The target is a DUF5753 domain-containing protein from Mycobacterium.

Target sequence (residues cited without a prefix): MNTLTAQQLVNAITDAGLPVPGSHDVSGLRCPQVGCLDDIESDTISVMTFPSTGRAELYAGSIPDMFQIANVVVRFDASVPPGNRRSYETVLARTLE

Starting antibody Fv (heavy chain H: and light chain L:, each numbered sequentially): VH: EVKLLESGPGLVAPSESLSITCTISGFSVTSYAVSWIRQPPGKGLEWLGVIGYNGNTYFNSLFKSRLSITRDNSKSQVFLEMDSLQTDDTAMYYCAKHNGPEMMAYWGQGTSVTVSS VL: EIVMTQSPKFMSTSIGDRVNITCKATQNIYNFVTWYQQKPGQSPQALIFLATNRYTGVPARFTGSGSGTDFTLTINNVKSEDLADYFCLQDYTDELTFGSGTKLEIK

Folding the sequences together gives this model.
Amino acid sequence: MNTLTAQQLVNAITDAGLPVPGSHDVSGLRCPQVGCLDDIESDTISVMTFPSTGRAELYAGSIPDMFQIANVVVRFDASVPPGNRRSYETVLARTLE
Amino acid sequence: EVKLLESGPGLVAPSESLSITCTISGFSVTSYAVSWIRQPPGKGLEWLGVIGYNGNTYFNSLFKSRLSITRDNSKSQVFLEMDSLQTDDTAMYYCAKHNGPEMMAYWGQGTSVTVSS
Amino acid sequence: EIVMTQSPKFMSTSIGDRVNITCKATQNIYNFVTWYQQKPGQSPQALIFLATNRYTGVPARFTGSGSGTDFTLTINNVKSEDLADYFCLQDYTDELTFGSGTKLEIK
Repeated sequence: MNTLTAQQLVNAITDAGLPVPGSHDVSGLRCPQVGCLDDIESDTISVMTFPSTGRAELYAGSIPDMFQIANVVVRFDASVPPGNRRSYETVLARTLE
Repeated sequence: EVKLLESGPGLVAPSESLSITCTISGFSVTSYAVSWIRQPPGKGLEWLGVIGYNGNTYFNSLFKSRLSITRDNSKSQVFLEMDSLQTDDTAMYYCAKHNGPEMMAYWGQGTSVTVSS
Repeated sequence: EIVMTQSPKFMSTSIGDRVNITCKATQNIYNFVTWYQQKPGQSPQALIFLATNRYTGVPARFTGSGSGTDFTLTINNVKSEDLADYFCLQDYTDELTFGSGTKLEIK
């Protein structure tokens, strides 16, 4: 199971050259109602981590425009074209392995 | 207008297998997880397992060796199978829909299963 | 395995009273607790998720509180229709666990 925080995952994404503009921590606002451990929101993506893979899977199915891997759920802003989303997914998959 | 309806055999002989079908409308089984829960007469609730949006399954460790949860997406059905039934497996069996962070938000009416010779 | 110890096992109360039902987890489960109500002869109905959030349609007199290991469902101004069994659920791990239940009777 992944132990990286949402902020560490965002850092891996920006280190790979992918934009995460306007990122900020919304964990205190969102996680009490969503069940995440942390949540970083930005203009392109939102990154959430959950206490387990199963918990992330229970949440992810109800979310449009999302990518789920391990205990991580990423939601893409509508402005991010589907083709560009694969770059973020690839960085996350690489980082989590 | 989420609906779940359990359909099972009613009576099962000891040592035989149980198959229960959860027939679903109002949501997609590939978007929302479905759990199975049972309740022995006069007793509490026992969570049995879940099948997620992606088909991954998780089980109560006490029952894991005897349980299988599968689905047929085209028929909007989820299936519970349990092997080697004994009399203490007599219970009401429920399926229930998860709604994101809202665990088991909608329940079927349940189907009664009696294990008796 | 996480055990949810629910108390009391039985409670008798009067209309208008305040009732507290508690669950204690064997480890820190943060706020990953759900509460259910089961009226006689009915399927369970969800009341509270993530310790404090009411499901749609649940009256405001039902409130949830707690975090970590100790959780409480409070029923304010008990009504006759609140006669039911109440269950907590831990949903922190991939193996979900119900508490043993509390039977609430109305005098």

Every structure here, and every verdict on whether a change strengthens, weakens or maintains binding, comes from computation rather than measurement.

## Candidate 1

With L:F32R and L:L50F, predicted binding worsens sharply. In CDR-L1, L:F32 lies against G35, P51 and R55. The arginine hydrogen-bonds to the G35 backbone, but gives up P51 and brings a positive charge close to R55, which probably repels it. In CDR-L2, L:L50 covers Q33, V34 and G35, while phenylalanine reaches only the first two. L:N53 also loses its hydrogen bond to the P32 backbone, and CDR-H3 loses packing on R55 and L58. The starting design remains the running best.

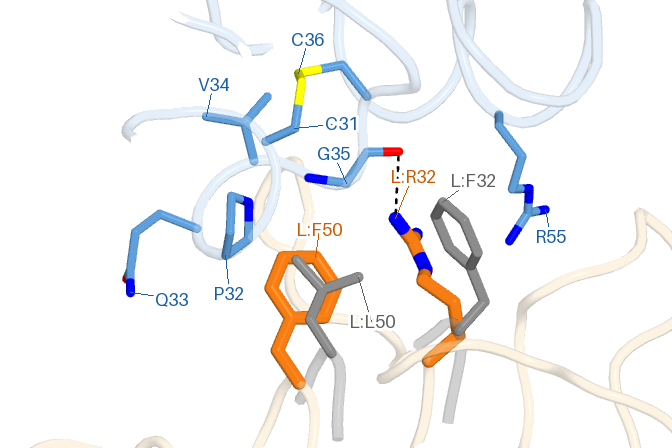
L:L50F and L:F32R near target Q33, V34, G35 and R55, with old side chains in gray, new ones in orange and target residues in blue. The close-ups each come from a single predicted structure, whose polar contacts are dashed; the discussion ignores those that don't recur across predictions.

## Candidate 2

The changes are H:Y53K and L:N31Y, and the result is predicted to bind more loosely than the running best. H:Y53 in CDR-H2 spreads its ring across E57, A60, G61 and M66 and hydrogen-bonds to Q68. The slimmer lysine keeps only A60 and G61, bonding to the A60 backbone. In CDR-L1, tyrosine turns a glancing contact with P32 into packing on C31 and P32, plus hydrogen bonds to the C31 and C36 backbones. Those gains apparently cannot offset the CDR-H2 losses, and neither change is kept.

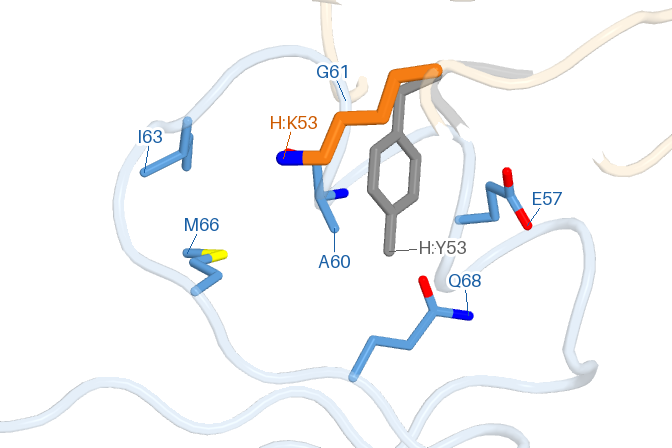
H:Y53K beside target E57, A60, G61, M66 and Q68.

## Candidate 3

L:D91K with L:D94N is flagged for a possible large loss of affinity. Both sit in CDR-L3, where L:D91 just grazes R55 and L:D94 hydrogen-bonds to S52 and the G54 backbone. The model cannot place this variant reliably, so its contacts are unknown. Removing two negative charges and adding a positive one near R55 is a plausible cause. Both aspartates stay.

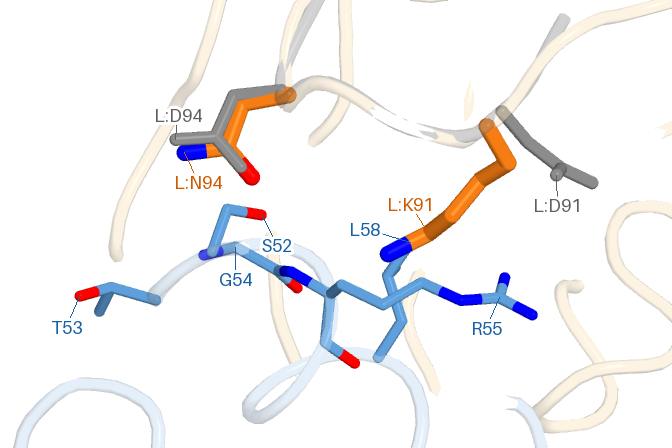
L:D94N and L:D91K laid onto the earlier design's pose, near target S52, G54 and R55.

## Candidate 4

Modelling H:P101F, L:F32L and L:D91A suggests poorer binding to the target. In CDR-H3, phenylalanine keeps the proline's contacts with V34 and Y59 and adds F50. L:L32 holds only G35, although its neighbors L:Y30 and L:N31 now reach L37 and the P32 backbone. L:A91 grazes R55 as the aspartate does, but without a complementary charge. Losing that charge or the proline's rigidity could matter, though the effects cannot be separated. All three are dropped.

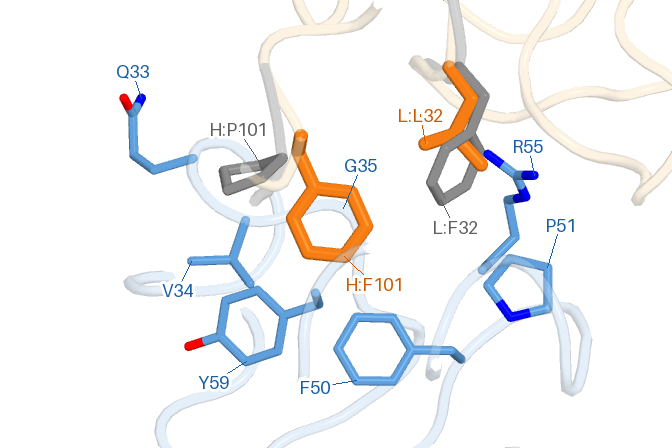
H:P101F and L:F32L among target V34, G35, F50, P51, R55 and Y59.

## Candidate 5

With H:Y53L and L:F32W, binding is expected to fall steeply. No dependable pose emerges. Leucine has neither the broad ring that H:Y53 lays over A60, G61 and M66 nor a hydroxyl for Q68, while tryptophan adds bulk where L:F32 meets G35, P51 and R55. Either could disturb the fit, and the running best is unchanged.

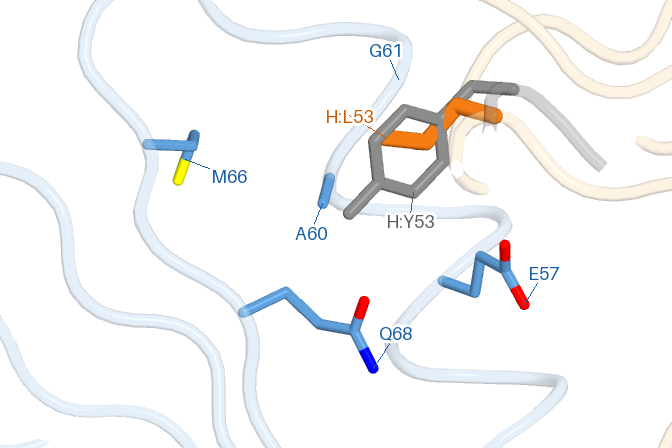
H:Y53L next to target E57, A60, G61, M66 and Q68.

## Candidate 6

H:V50Y and L:F32W together give a looser predicted binder than the running best. In CDR-H2, tyrosine packs against L58, which the valine only brushes. L:W32 keeps the phenylalanine's partners, G35, P51 and R55, without finding new ones. Meanwhile H:Y58 stops packing on E57 and H:P101 leaves Y59, so the added bulk may be pushing other contacts apart. Neither change is adopted.

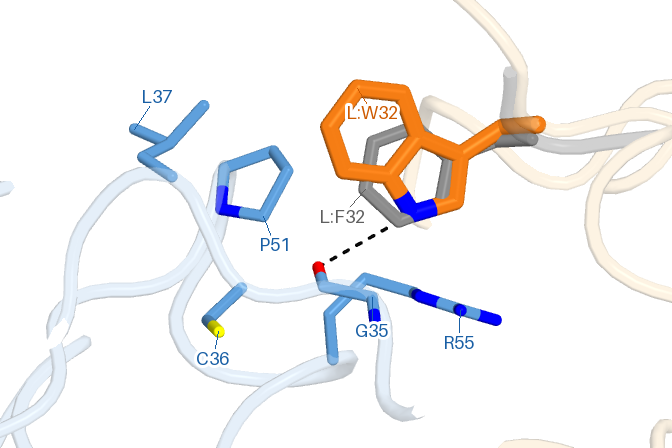
L:F32W against target G35, P51 and R55.

## Candidate 7

The flag on H:Y58I with L:D91E is a possible drop in affinity. H:Y58 in CDR-H2 rests on G54 and E57 and hydrogen-bonds to E57. Isoleucine has no side-chain donor and retains only a faint touch on G54. The longer L:E91 makes a salt bridge and a backbone hydrogen bond with R55. That pairing looks favorable, which makes the lost hold on E57 the likelier cost. The pair is discarded.

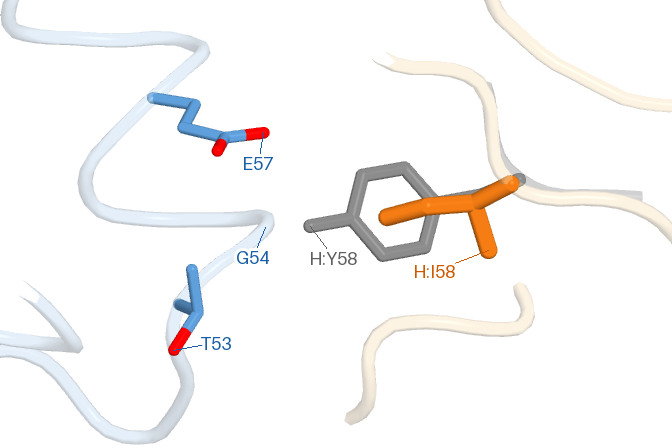
H:Y58I near target T53, G54 and E57.

## Candidate 8

Evaluating H:N54H with L:L50H suggests much poorer binding. In CDR-H2, the hydrogen bond from H:N54 to E57 becomes one involving backbone. L:H50 trades the leucine's packing on Q33, V34 and G35 for hydrogen bonds to R55 and the P32 and Q33 backbones. Some new contacts appear nearby, but H:Y58 loses its packing on E57 and H:P101 on Y59. Polar bonds may be a poor substitute for nonpolar cover around V34. Neither histidine is kept.

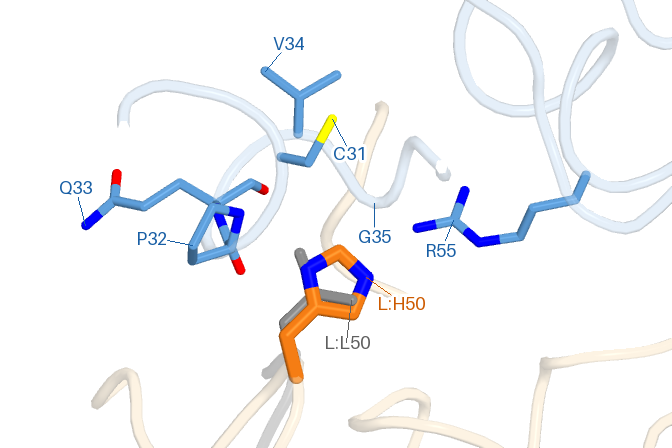
L:L50H beside target P32, Q33, V34, G35 and R55.

## Candidate 9

Predicted binding with H:Y58D and L:F32I worsens. Aspartate replaces a hydrogen bond to E57 with a like charge close to it, which is probably repulsive. L:I32 retains P51 but not G35 or R55. L:D91 gains a salt bridge to R55, and L:Y30 and L:N31 reach L37 and the P32 backbone, yet these seem insufficient to compensate. The starting design stays in place.

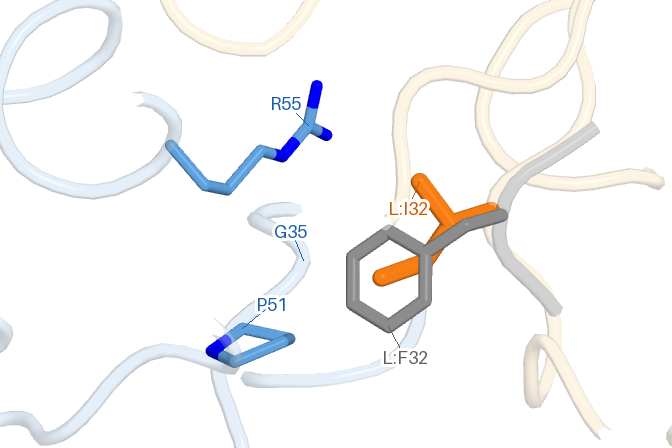
L:F32I near target G35, P51 and R55.

## Candidate 10

Here the changes are H:N54I and H:Y58M, and the variant is computed to be a far looser binder than the running best. Its position on the target is too uncertain to read contacts from. Both original CDR-H2 residues hydrogen-bond to E57, and neither replacement has a side-chain donor. Surrounding a carboxylate with nonpolar groups is a likely penalty, and both changes are set aside.

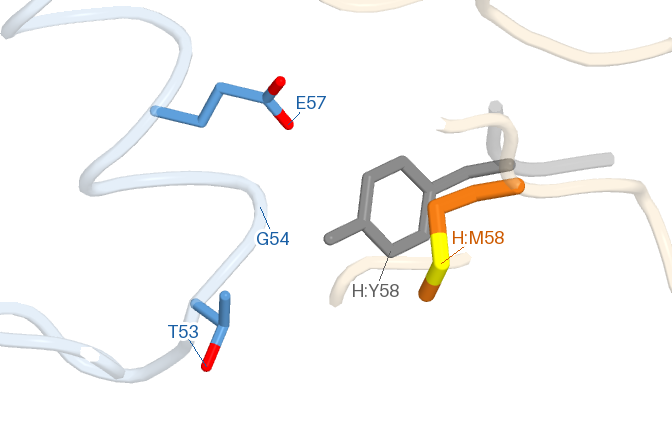
H:Y58M by target T53, G54 and E57.

## Candidate 11

L:F32L with L:D94Y is flagged as probably making little difference to affinity. L:L32 keeps G35 and P51 but releases R55, while L:Y94 exchanges hydrogen bonds to S52 and G54 for packing on T53 and G54. L:Y30 and L:N31 again reach L37 and P32, and L:D91 packs on R55 as H:M103 leaves it. Gains and losses appear to balance, and the running best is retained.

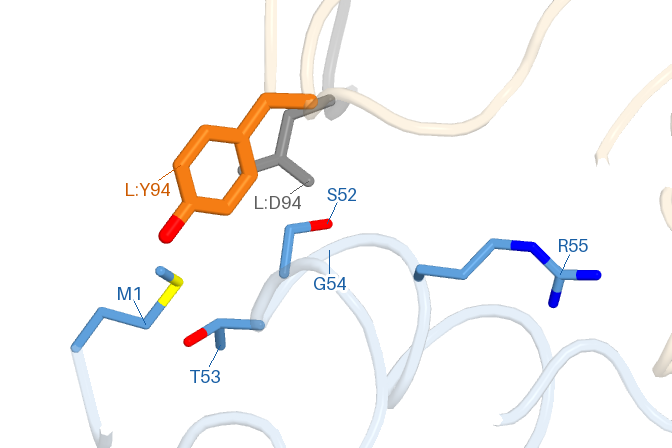
L:D94Y alongside target S52, T53, G54 and R55.

## Candidate 12

Modelling H:S31F and H:N56G points to far weaker binding. The variant has no trustworthy pose. H:S31 in CDR-H1 makes a backbone-to-backbone hydrogen bond with S62, an approach that a large ring might obstruct. H:N56 in CDR-H2 both packs on and hydrogen-bonds to E57, and glycine removes that side chain entirely. Neither change goes forward.

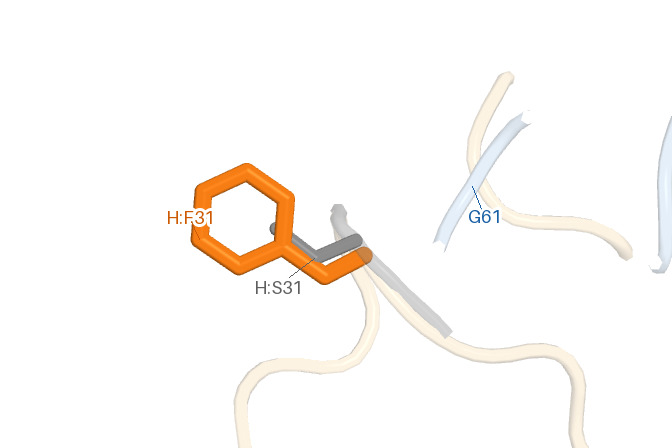
H:S31F near target G61.

## Candidate 13

With H:Y58H and L:Y30R, predicted binding improves. Histidine keeps the tyrosine's packing on G54 and its hydrogen bond to E57, which isoleucine and aspartate both fail to do. In CDR-L1, L:Y30 has no consistent partner, whereas the long arginine side chain lies against L37. H:N54 loses its bond to E57, so that bond seems dispensable here. Neither change is tested alone, and both pass into the new running best.

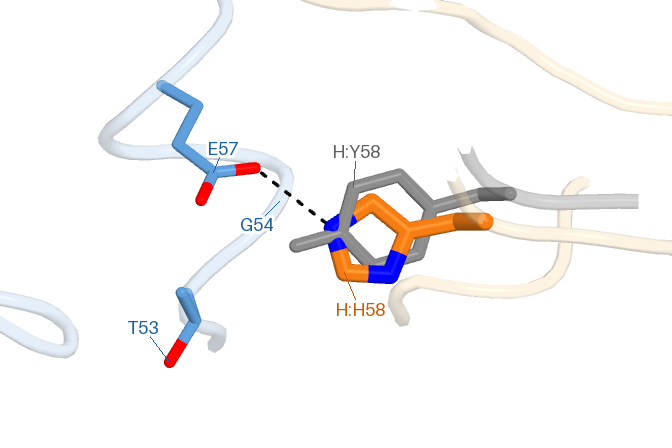
H:Y58H with target T53, G54 and E57.

## Candidate 14

Adding H:G52M and L:Y92F gives a binder predicted to be tighter than the running best. H:G52 in CDR-H2 makes no lasting contact, but methionine reaches G54, E57 and L58, plausibly filling empty space along the target helix. In CDR-L3, phenylalanine sits on P51 just as tyrosine does. H:N56 loses packing on E57, and H:M103 on R55. The methionine is the more evident explanation, though it is not isolated. Both changes are carried forward.

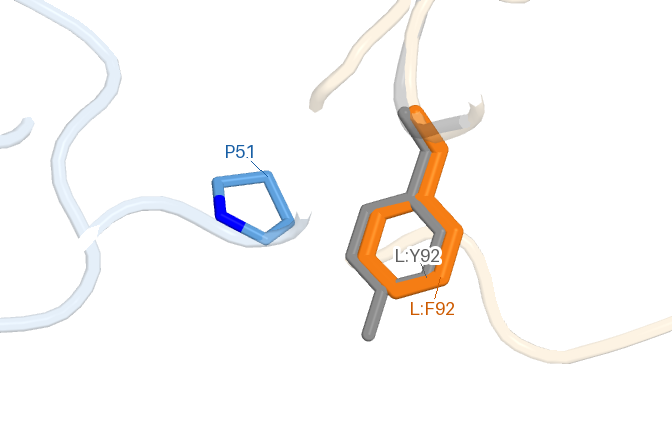
L:Y92F against target P51.

## Candidate 15

H:S31T, H:Y53I and L:L50H together raise a flag for a possible major loss of affinity. The complex cannot be modelled with confidence. H:S31 now only skims G61 and S62, but the other two changes hit extensive contacts: the H:Y53 ring and its bond to Q68, and the L:L50 packing on Q33, V34 and G35. Earlier candidates altering either position also fare worse, always alongside other changes. All three are rejected.

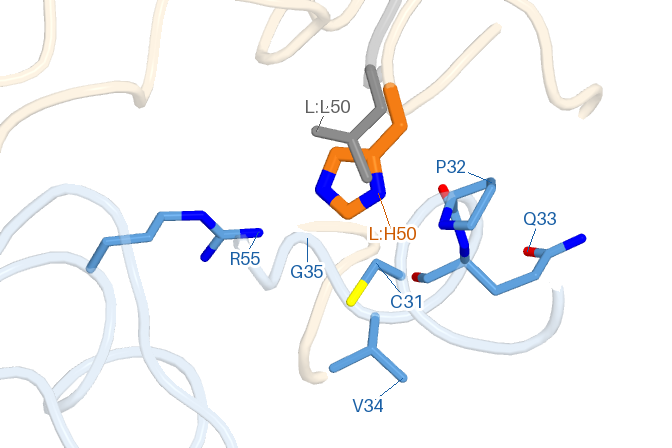
L:L50H near target P32, Q33, V34, G35 and R55.

## Candidate 16

Evaluating L:F32L, L:F92Y and L:L96Y suggests better binding to the target. L:L32 keeps P51 and R55 while letting go of G35, and the restored L:Y92 still rests on P51. L:Y96 in CDR-L3 lightly touches L58, where leucine has no stable contact. Around R55, H:P101 gains a backbone hydrogen bond and H:M103 packs again, while L:D91 loses a backbone bond. This rearrangement may explain the gain, but L:F32L also appears in weaker and neutral candidates, so it cannot take the credit alone. All three enter the running best.

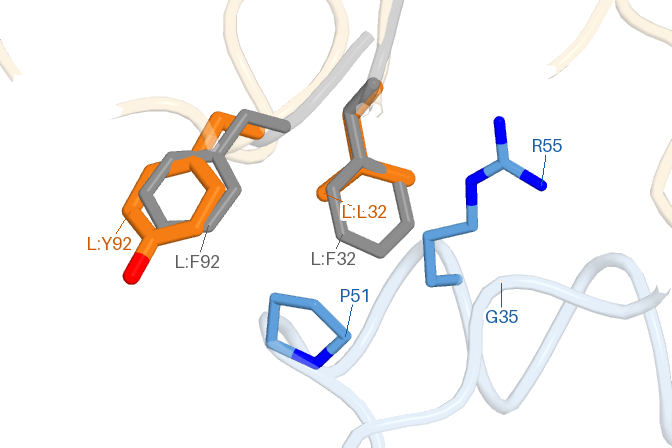
L:F32L and L:F92Y around target G35, P51 and R55.

## Candidate 17

With H:M52G, H:N56Q and H:N99V, predicted binding deteriorates markedly. Returning to glycine removes the packing on G54, E57 and L58. H:Q56 lies against E57 but lacks the asparagine's hydrogen bond, and H:99 in CDR-H3 has no persistent contact as either residue. H:H58 and L:D91 gain packing on G54 and R55, while L:N53 loses its bond to P32. The result fits a useful role for H:M52 and H:N56 without distinguishing them, and the changes are dropped.

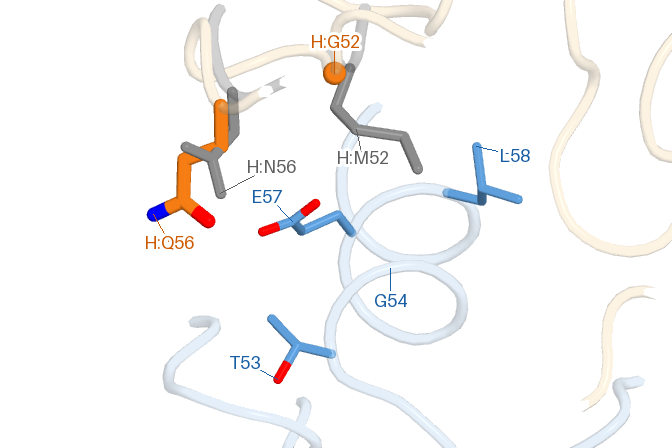
H:M52G and H:N56Q beside target G54, E57 and L58.

## Candidate 18

The variant carrying H:Y53K and H:N54D is expected to bind much more loosely than the running best. Lysine only skims A60 and G61, abandoning E57, M66 and Q68. H:N54 makes slight contact with E57 and Q68, and aspartate there puts a negative charge next to E57. H:Y32 also leaves S62, while L:R30 gains a bond to the L37 backbone. Lost packing and charge repulsion probably combine, and neither change is kept.

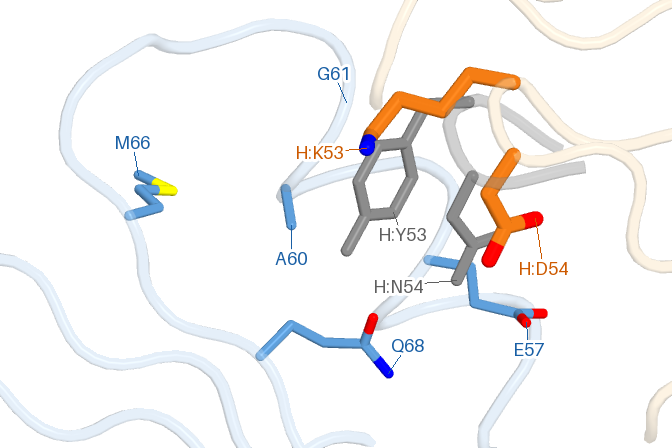
H:Y53K and H:N54D near target E57, A60, G61, M66 and Q68.

## The resulting design

The best design overall is candidate 16: VH: EVKLLESGPGLVAPSESLSITCTISGFSVTSYAVSWIRQPPGKGLEWLGVIMYNGNTHFNSLFKSRLSITRDNSKSQVFLEMDSLQTDDTAMYYCAKHNGPEMMAYWGQGTSVTVSS VL: EIVMTQSPKFMSTSIGDRVNITCKATQNIRNLVTWYQQKPGQSPQALIFLATNRYTGVPARFTGSGSGTDFTLTINNVKSEDLADYFCLQDYTDEYTFGSGTKLEIK

It differs from the start by H:G52M, H:Y58H, L:Y30R, L:F32L and L:L96Y. It is predicted to bind far better than the starting design, with a confidently modelled interface.

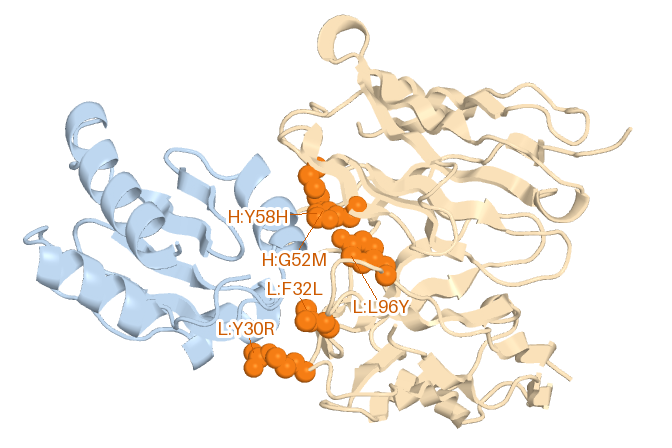
The whole final complex, with the target in pale blue, the binder in pale orange and side chains that differ from the start as orange spheres.

## What this target wants

Because every candidate combines changes, preferences at single positions are inferences. Along the helix from T53 to S62, the predictions favor hydrogen-bond donors facing E57, supplied by H:N56 and by histidine or tyrosine at H:58. They also favor methionine at H:52 against G54, E57 and L58, and tyrosine at H:53 to span A60, G61 and M66 and bond to Q68. H:H98 and H:M103 cover L58, while H:S31 and H:Y32 meet S62.

Around R55, the favored arrangement is an acidic L:D91 for a salt bridge, with nonpolar support from H:P101, H:M103 and leucine or phenylalanine at L:32. P51 accepts either tyrosine or phenylalanine at L:92. L:D94 bonds to S52 and G54, though tyrosine there is tolerated alongside L:F32L. From P32 to L37, the predictions favor L:L50 for packing, L:N53 for a backbone hydrogen bond, and L:R30 to reach C36 and L37.

The predictions argue against negative charge beside E57, positive charge close to R55, and nonpolar replacements for the E57 donors. They also disfavor replacing H:Y53 or L:L50, and putting tryptophan at L:32. New contacts do not reliably help when established ones are lost in exchange.